Minibinder substitutions against a CipC-like antibiotic response protein

Target, a CipC-like antibiotic response protein from Agaricomycetes incertae sedis: MGLFSELLGAFNPASHDEAKQNYQQVYEQPHHEGSLSHEAIAGAAGFAAMHAYENHLRATGQPVSHPLMKEILAAAAAAEVDKLIETKGLDYVDREKAKKMAEKQAHALAEQRYGGGNTGFEYAQRQGGPS

Starting binder, 92 residues: MARKLRLSKRAVKREVKKYRPILRRLRREAIRARRAASSPAERLRAAQDYFLEFRQIQHEIKDRFEITPQQRELFEVFNEANRFFVALVLAP

Folding the sequences together gives this model.
């Protein structure tokens, strides 16, 4: 039994719109709204990872292979969970569970946005940057 | 092969003692390669080389051992390497 594998087996990543709502809930609203679920944290972190990746693409113009893009997004999502827990005081969150969920979330978002073979520079320009 | 083994607290410390210096060496090599890079493509290659080595180590450990939340020190080592990779590829 792998703890994280078993926990993640039931997790269905959020859609783009749901992940954006999670991002807004976590990053753009006050902290006085009760505790955050692992799903909300994962959705927010996955969306933030896409945001960071797209900002990097706009700054550098350096596309990457689709497999590498997915690994970068997964790594960024996991790092964002660390940042959220540390900066927003989410000590009640199972950090490693949230990271694995965020990685799966970022992969799902990447397949939605980049599964057609483009690795993002032109796509990032069309989305108008961070929002 | 046998089922993945859960690591005792002592075994976790052994794995950490083994791999932390290796990951720190890979980090230094990546920094050196990034400093020598003259283009964004060369900087990405330095990050990609680091990433491949880091993932191979992570894969070898996860393939042999069942990792649990109680193995915090091992996760800290992986998380440090992961944050470095993200900084190497995405930070300005």
């Amino acid at each position: 039994m792998g703890l994280f594998s078993e926990l993640l087996g039931a997790f269905n990543p959020a859609s783009h719109d749901e992940a954006k709502q999670n991002y807004q809930q976590v990053y753009e609203q006050p902290h006085h709204e009760g505790s955050l679920s692992h799903e909300a944290i994962a959705g927010a972190a996955g969306f933030a990872a896409m945001h960071a990746y797209e900002n990097h693409l706009r700054a550098t113009g350096q596309p990457v292979s689709h497999p590498l893009m997915k690994e970068i997004l997964a790594a960024a999502a996991a790092a964002e969970v660390d940042k959220l827990i540390e900066t927003k005081g989410l000590d009640y969150v199972d950090r490693e569970k949230a990271k694995k969920m965020a990685e799966k979330q970022a992969h799902a978002l990447a397949e939605q946005r980049y599964g057609g073979g483009n690795t993002g520079f032109e796509y990032a320009q069309r989305q108008g940057g961070p929002s | 092969m046998a089922r993945k083994l859960r690591l005792s607290k002592r075994a976790v410390k052994r794995e950490v003692k083994k791999y932390r210096p290796i990951l720190r060496r890979l980090r230094r090599e990546a920094i050196r390669a990034r400093r020598a890079a003259s283009s964004p493509a060369e900087r990405l290659r330095a990050a990609q080389d680091y990433f491949l080595e880091f993932r191979q180590i992570q894969h070898e450990i996860k393939d042999r051992f069942e990792i649990t939340p109680q193995q915090r020190e091992l996760f800290e080592v992986f998380n440090e390497a992961n944050r470095f990779f993200v900084a190497l590829v995405l930070a300005p």

The site is mostly helical, and the binder meets it with helices 2 and 3. At the start, helix 2 rests on target Q62, V64 and L68 and forms a salt bridge to target E71. Helix 3 covers target Y53, H56, I72, A75 and A76 and makes polar contacts with target D82 and K99.

All structures and outcomes here come from comparing computed models, and none is measured. Each mutant is compared with the baseline, the best design so far. Substitutions are always in the binder.

1. With R6->E, L44->I and L90->V, predicted binding is much weaker. In the baseline, R6 has no stable contact, L44 lies against target Q62 and V64, and L90 against target Y53, H56 and I72. The mutant cannot be placed reliably. Its β-branched replacements may fit these helical positions less well than leucine.

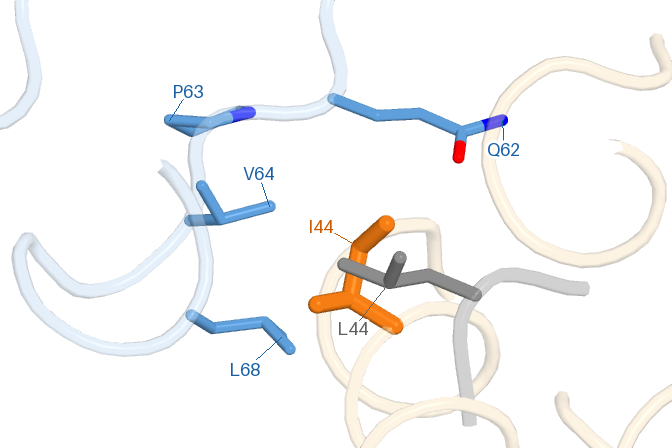
L44->I near target Q62, P63, V64 and L68, with the old side chain gray, the new one orange and target residues blue. In every panel, a dashed line is a polar contact in that particular model; the text follows the consensus of the predictions, so the two can differ.

2. Q48->N with L90->A is strongly disfavored by the calculation. Both shorten a contacting side chain, as Q48 rests on target L68 and L90 on target Y53, H56 and I72. No dependable complex emerges, plausibly because alanine leaves much of the leucine's hydrophobic patch uncovered.

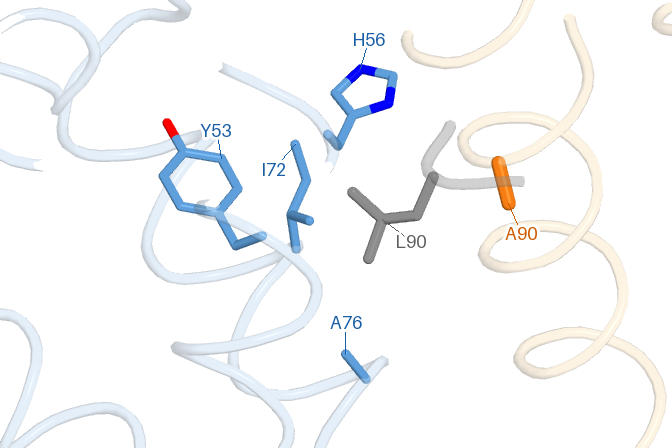
L90->A, laid onto the baseline's pose, with target Y53, H56, I72 and A76.

3. Q48->E with V89->A is predicted to strengthen binding, and this mutant becomes the baseline. E48 lies against target L68 as glutamine did. A89 retains both the contact with target I72 and the backbone hydrogen bond to target H56. These unchanged contacts do not explain the gain, though alanine's preference for helices may help.

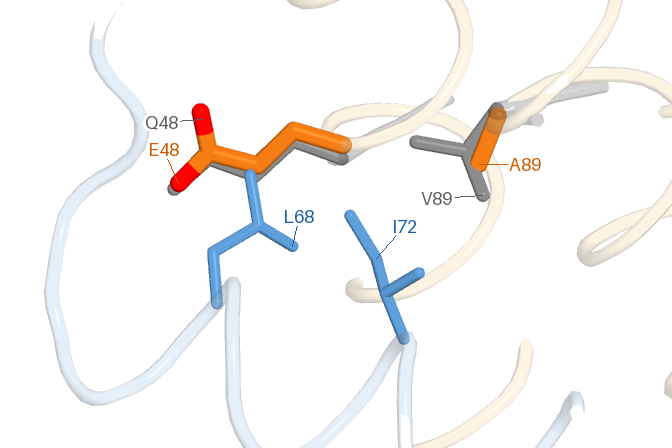
V89->A and Q48->E with target L68 and I72.

4. The mutant with P40->I, N79->S and A89->S comes out behind in the prediction. I40 adds target T60 to proline's contact with target Q62, and both serines keep their predecessors' contacts. Binder F85 gains target L68, but binder A41 loses its backbone hydrogen bond to target Q62. That loss, or a hydroxyl beside hydrophobic target I72, could account for the decline.

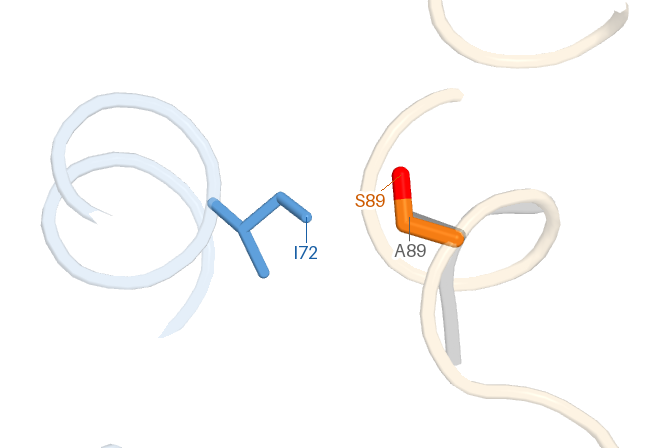
A89->S beside target I72.

5. P40->L, N79->D and A89->V together are predicted to weaken binding sharply. The baseline touches target Q62 and I72 through P40 and A89, and N79 hydrogen-bonds to target K99. The mutant has no trustworthy placement. Aspartate could pair with the lysine, but nearby target D82 and E96 might repel it.

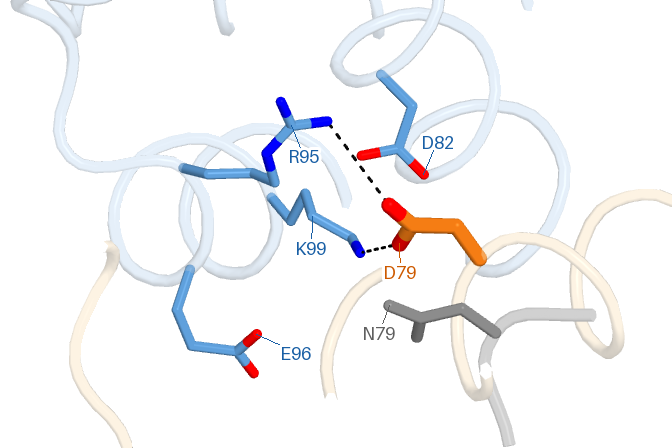
N79->D with target D82, R95, E96 and K99.

6. With F51->M and F85->L, the binder is expected to be much weaker. F51 lies against target E71, and F85 against target I72 and A75. The model finds no convincing arrangement without the rings, suggesting that at least one supplies a shape that a smaller aliphatic side chain cannot.

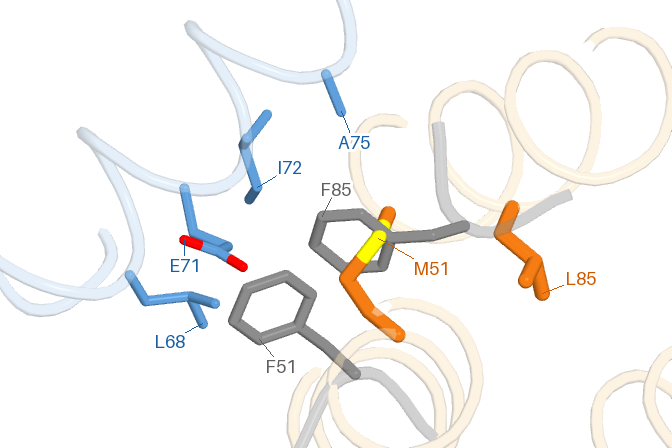
F85->L and F51->M with target L68, E71, I72 and A75.

7. N79->Y, A89->M and A91->N leave the mutant far behind in the prediction. All add bulk: at the hydrogen bond to target K99, against target I72, and where A91 grazes target H56. Crowding is a possible cause, but the modelled complex is too uncertain to show it.

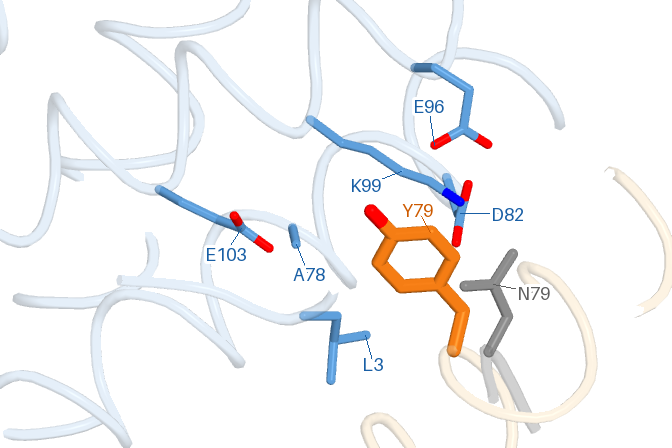
N79->Y among target L3, A78, D82, E96, K99 and E103.

8. For L44->F, F51->Y and A91->V, predicted binding is much weaker. L44 fits against target Q62, V64 and L68, F51 meets target E71, and A91 is at the edge of target H56. Each replacement is larger and may not fit, although the mutant yields no reliable structure to inspect.

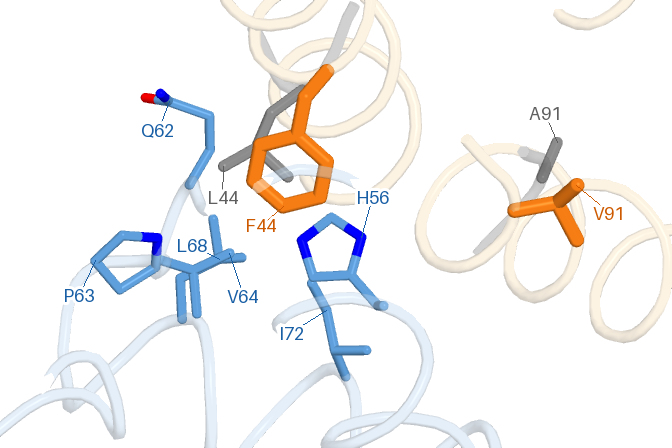
L44->F and A91->V with target H56, Q62, P63, V64, L68 and I72.

9. N82->L with A89->G is heavily disfavored by the calculation, and its placement is unresolved. Leucine cannot make the hydrogen bond from N82 to the backbone of target A75. Glycine removes the methyl group facing target I72 and may loosen the end of helix 3.

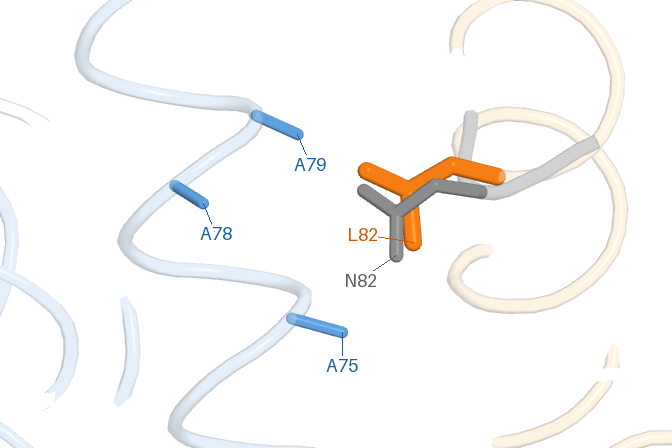
N82->L with target A75, A78 and A79.

10. K13->R, R27->E and N82->Q are predicted to strengthen binding greatly, giving a new baseline. Positions 13 and 27, in helix 1, make no lasting target contact before or after. Q82 stays against target A75 but gives up the hydrogen bond to its backbone.

The binder also shifts: F51 gains target I72 and A75, and L44 trades target V64 for T60. Binder F85 leaves target I72, and binder A41 loses its bond to target Q62. Fuller packing of F51 may underlie the gain, which cannot be assigned to any one substitution.

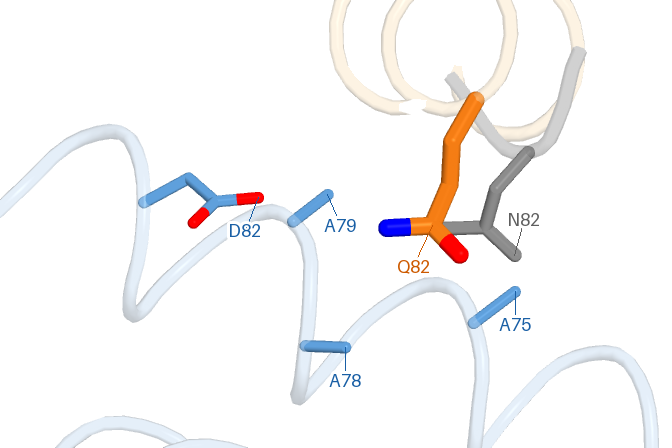
N82->Q with target A75, A78, A79 and D82.

11. The mutant with L52->Q and N79->T is expected to be a much weaker binder. Polar Q52 loses leucine's contacts with target L68 and E71, while T79 still hydrogen-bonds to target K99. The binder moves, restoring the contacts of its L44 with target V64 and its F85 with target I72, while F51 leaves target L68 and I72. Lost hydrophobic cover on target L68 is a likely cost.

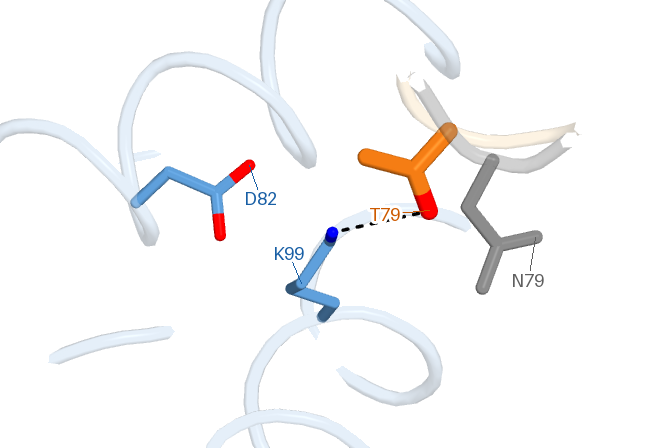
N79->T with target D82 and K99, the old binder laid onto the new pose.

12. R3->K with I67->S leaves predicted binding about the same, and the baseline stands. Position 3 has no persistent contact either way. S67, in a loop, touches target E96 as isoleucine did, so this contact seems not to need a hydrophobic side chain.

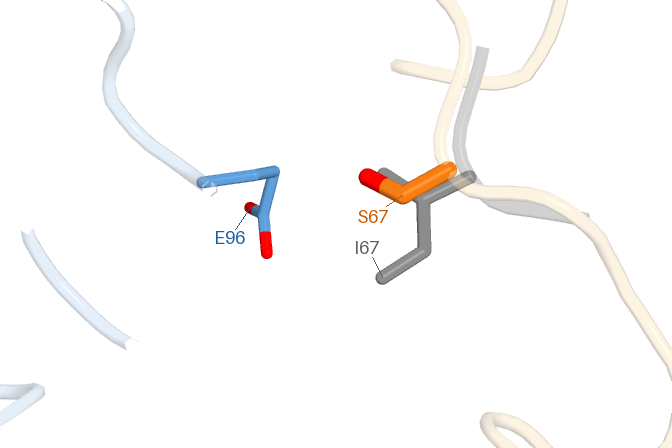
I67->S beside target E96.

13. With L26->M, I61->M and N79->S, the mutant comes out far behind in the prediction. Positions 26 and 61 stay clear of the target, and S79 keeps the hydrogen bond to target K99. Yet binder F51 again loses target L68 and I72, and binder L44 returns from target T60 to V64. The methionines may alter the binder's own packing, or the shorter serine may change how it sits.

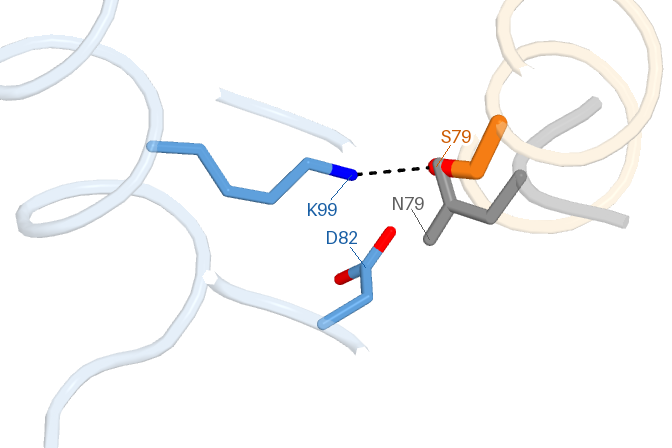
N79->S with target D82 and K99.

14. R20->E, P40->L and E73->P are strongly disfavored by the calculation. None of these positions holds the target in the baseline, and the mutant has no credible placement, so contacts offer no explanation. Proline lacks a backbone NH and may disrupt helix 3.

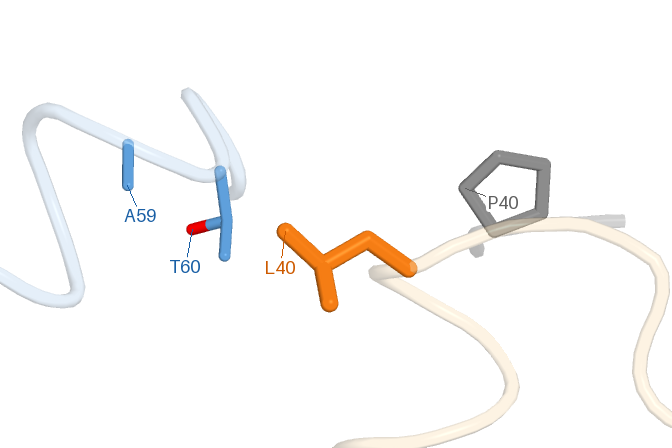
P40->L, laid onto the baseline's pose, with target A59 and T60.

15. For L44->F with L90->F, predicted binding is much weaker. F44 keeps target Q62 and exchanges target T60 for H56 and V64. F90 adds target A76 to leucine's contacts with target A52, Y53, H56 and I72. Meanwhile binder L52 loses target E71, A89 loses target I72, and A91 loses its backbone hydrogen bond to target H56. The rings seem to gain contacts at their neighbors' expense.

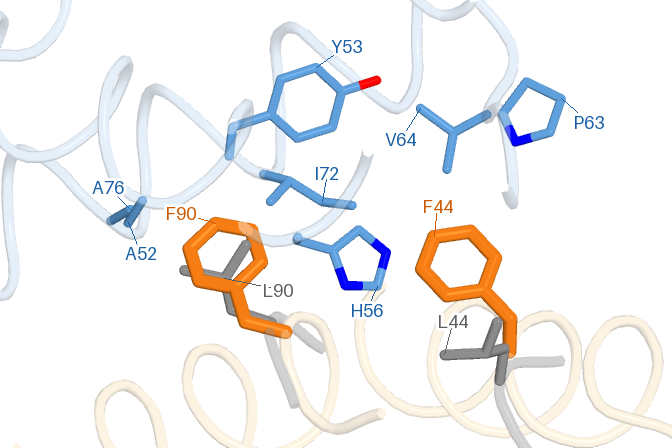
L90->F and L44->F with target A52, Y53, H56, P63, V64, I72 and A76.

16. P40->L, I67->S and F75->A come out level in the prediction and are not carried forward. L40 picks up target Q62, S67 only brushes target E96, and binder position 75 has no stable contact before or after. Since P40->L is tolerated here, the other substitutions are the likelier cause of the drop in mutant 14.

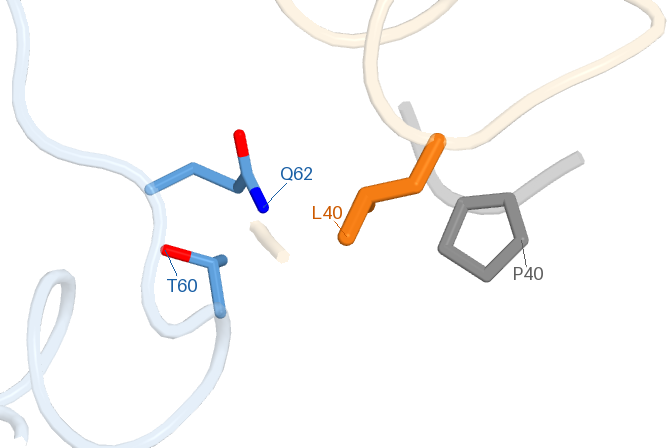
P40->L with target T60 and Q62.

17. Q82->M with A91->Q is predicted to weaken binding greatly. M82 extends from target A75 to A78 and A79, and Q91 keeps the backbone bond to target H56. Binder E48 gains a hydrogen bond to the backbone of target S65, but binder L44, F51 and L52 lose target T60, L68 and E71, respectively. The new contacts apparently do not offset these losses on helix 2.

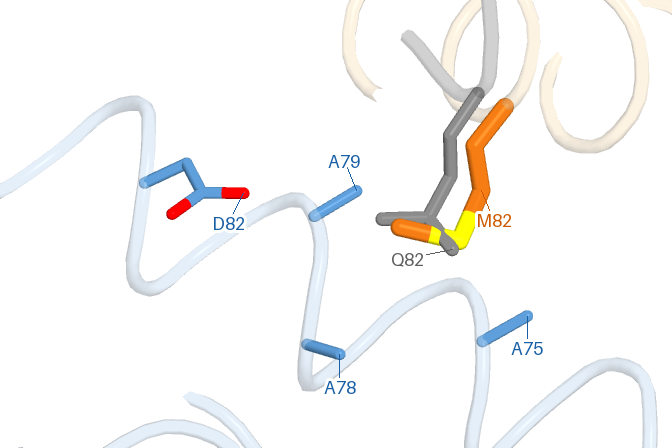
Q82->M with target A75, A78, A79 and D82.

The best design is mutant 10, which carries K13->R, R27->E, Q48->E, N82->Q and V89->A. Its modelled interface is confident, and its predicted binding is much stronger than at the start.

Final binder: MARKLRLSKRAVRREVKKYRPILRRLEREAIRARRAASSPAERLRAAEDYFLEFRQIQHEIKDRFEITPQQRELFEVFNEAQRFFVALALAP

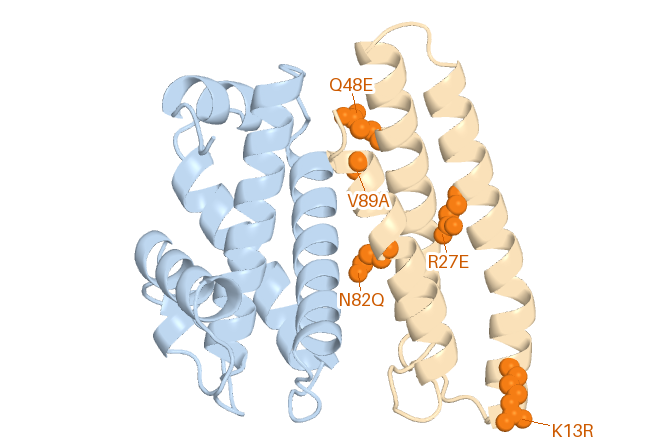
The final complex, with the target pale blue, the binder pale orange and side chains that differ from the start as orange spheres.

Because substitutions come in groups, preferences at single positions are inferences. The predictions favor close hydrophobic packing from helix 2, with F51 across target L68, E71, I72 and A75, L52 on target L68 and E71, and L44 on target T60 and Q62. On helix 3 they favor V86 over target A75 and A76, a small A89 at target I72, and L90 against target A52, Y53, H56 and I72. The binder backbone at positions 89 to 91 hydrogen-bonds to target H56.

Polar residues complete the favored interface. Binder R55 and H59 engage target E71, R83 pairs with target E86, and N79 bonds to target K99, while E48 and Q82 rest on target L68 and A75. Binder positions 40, 67 and 75 appear tolerant.

The calculation disfavors mutants that replace L44, F51, L52, N79 or L90, enlarge A89 or A91, put a hydrophobic residue at 82, or place proline in helix 3. Extra contacts from a bulkier side chain bring no predicted benefit when the surrounding packing is lost.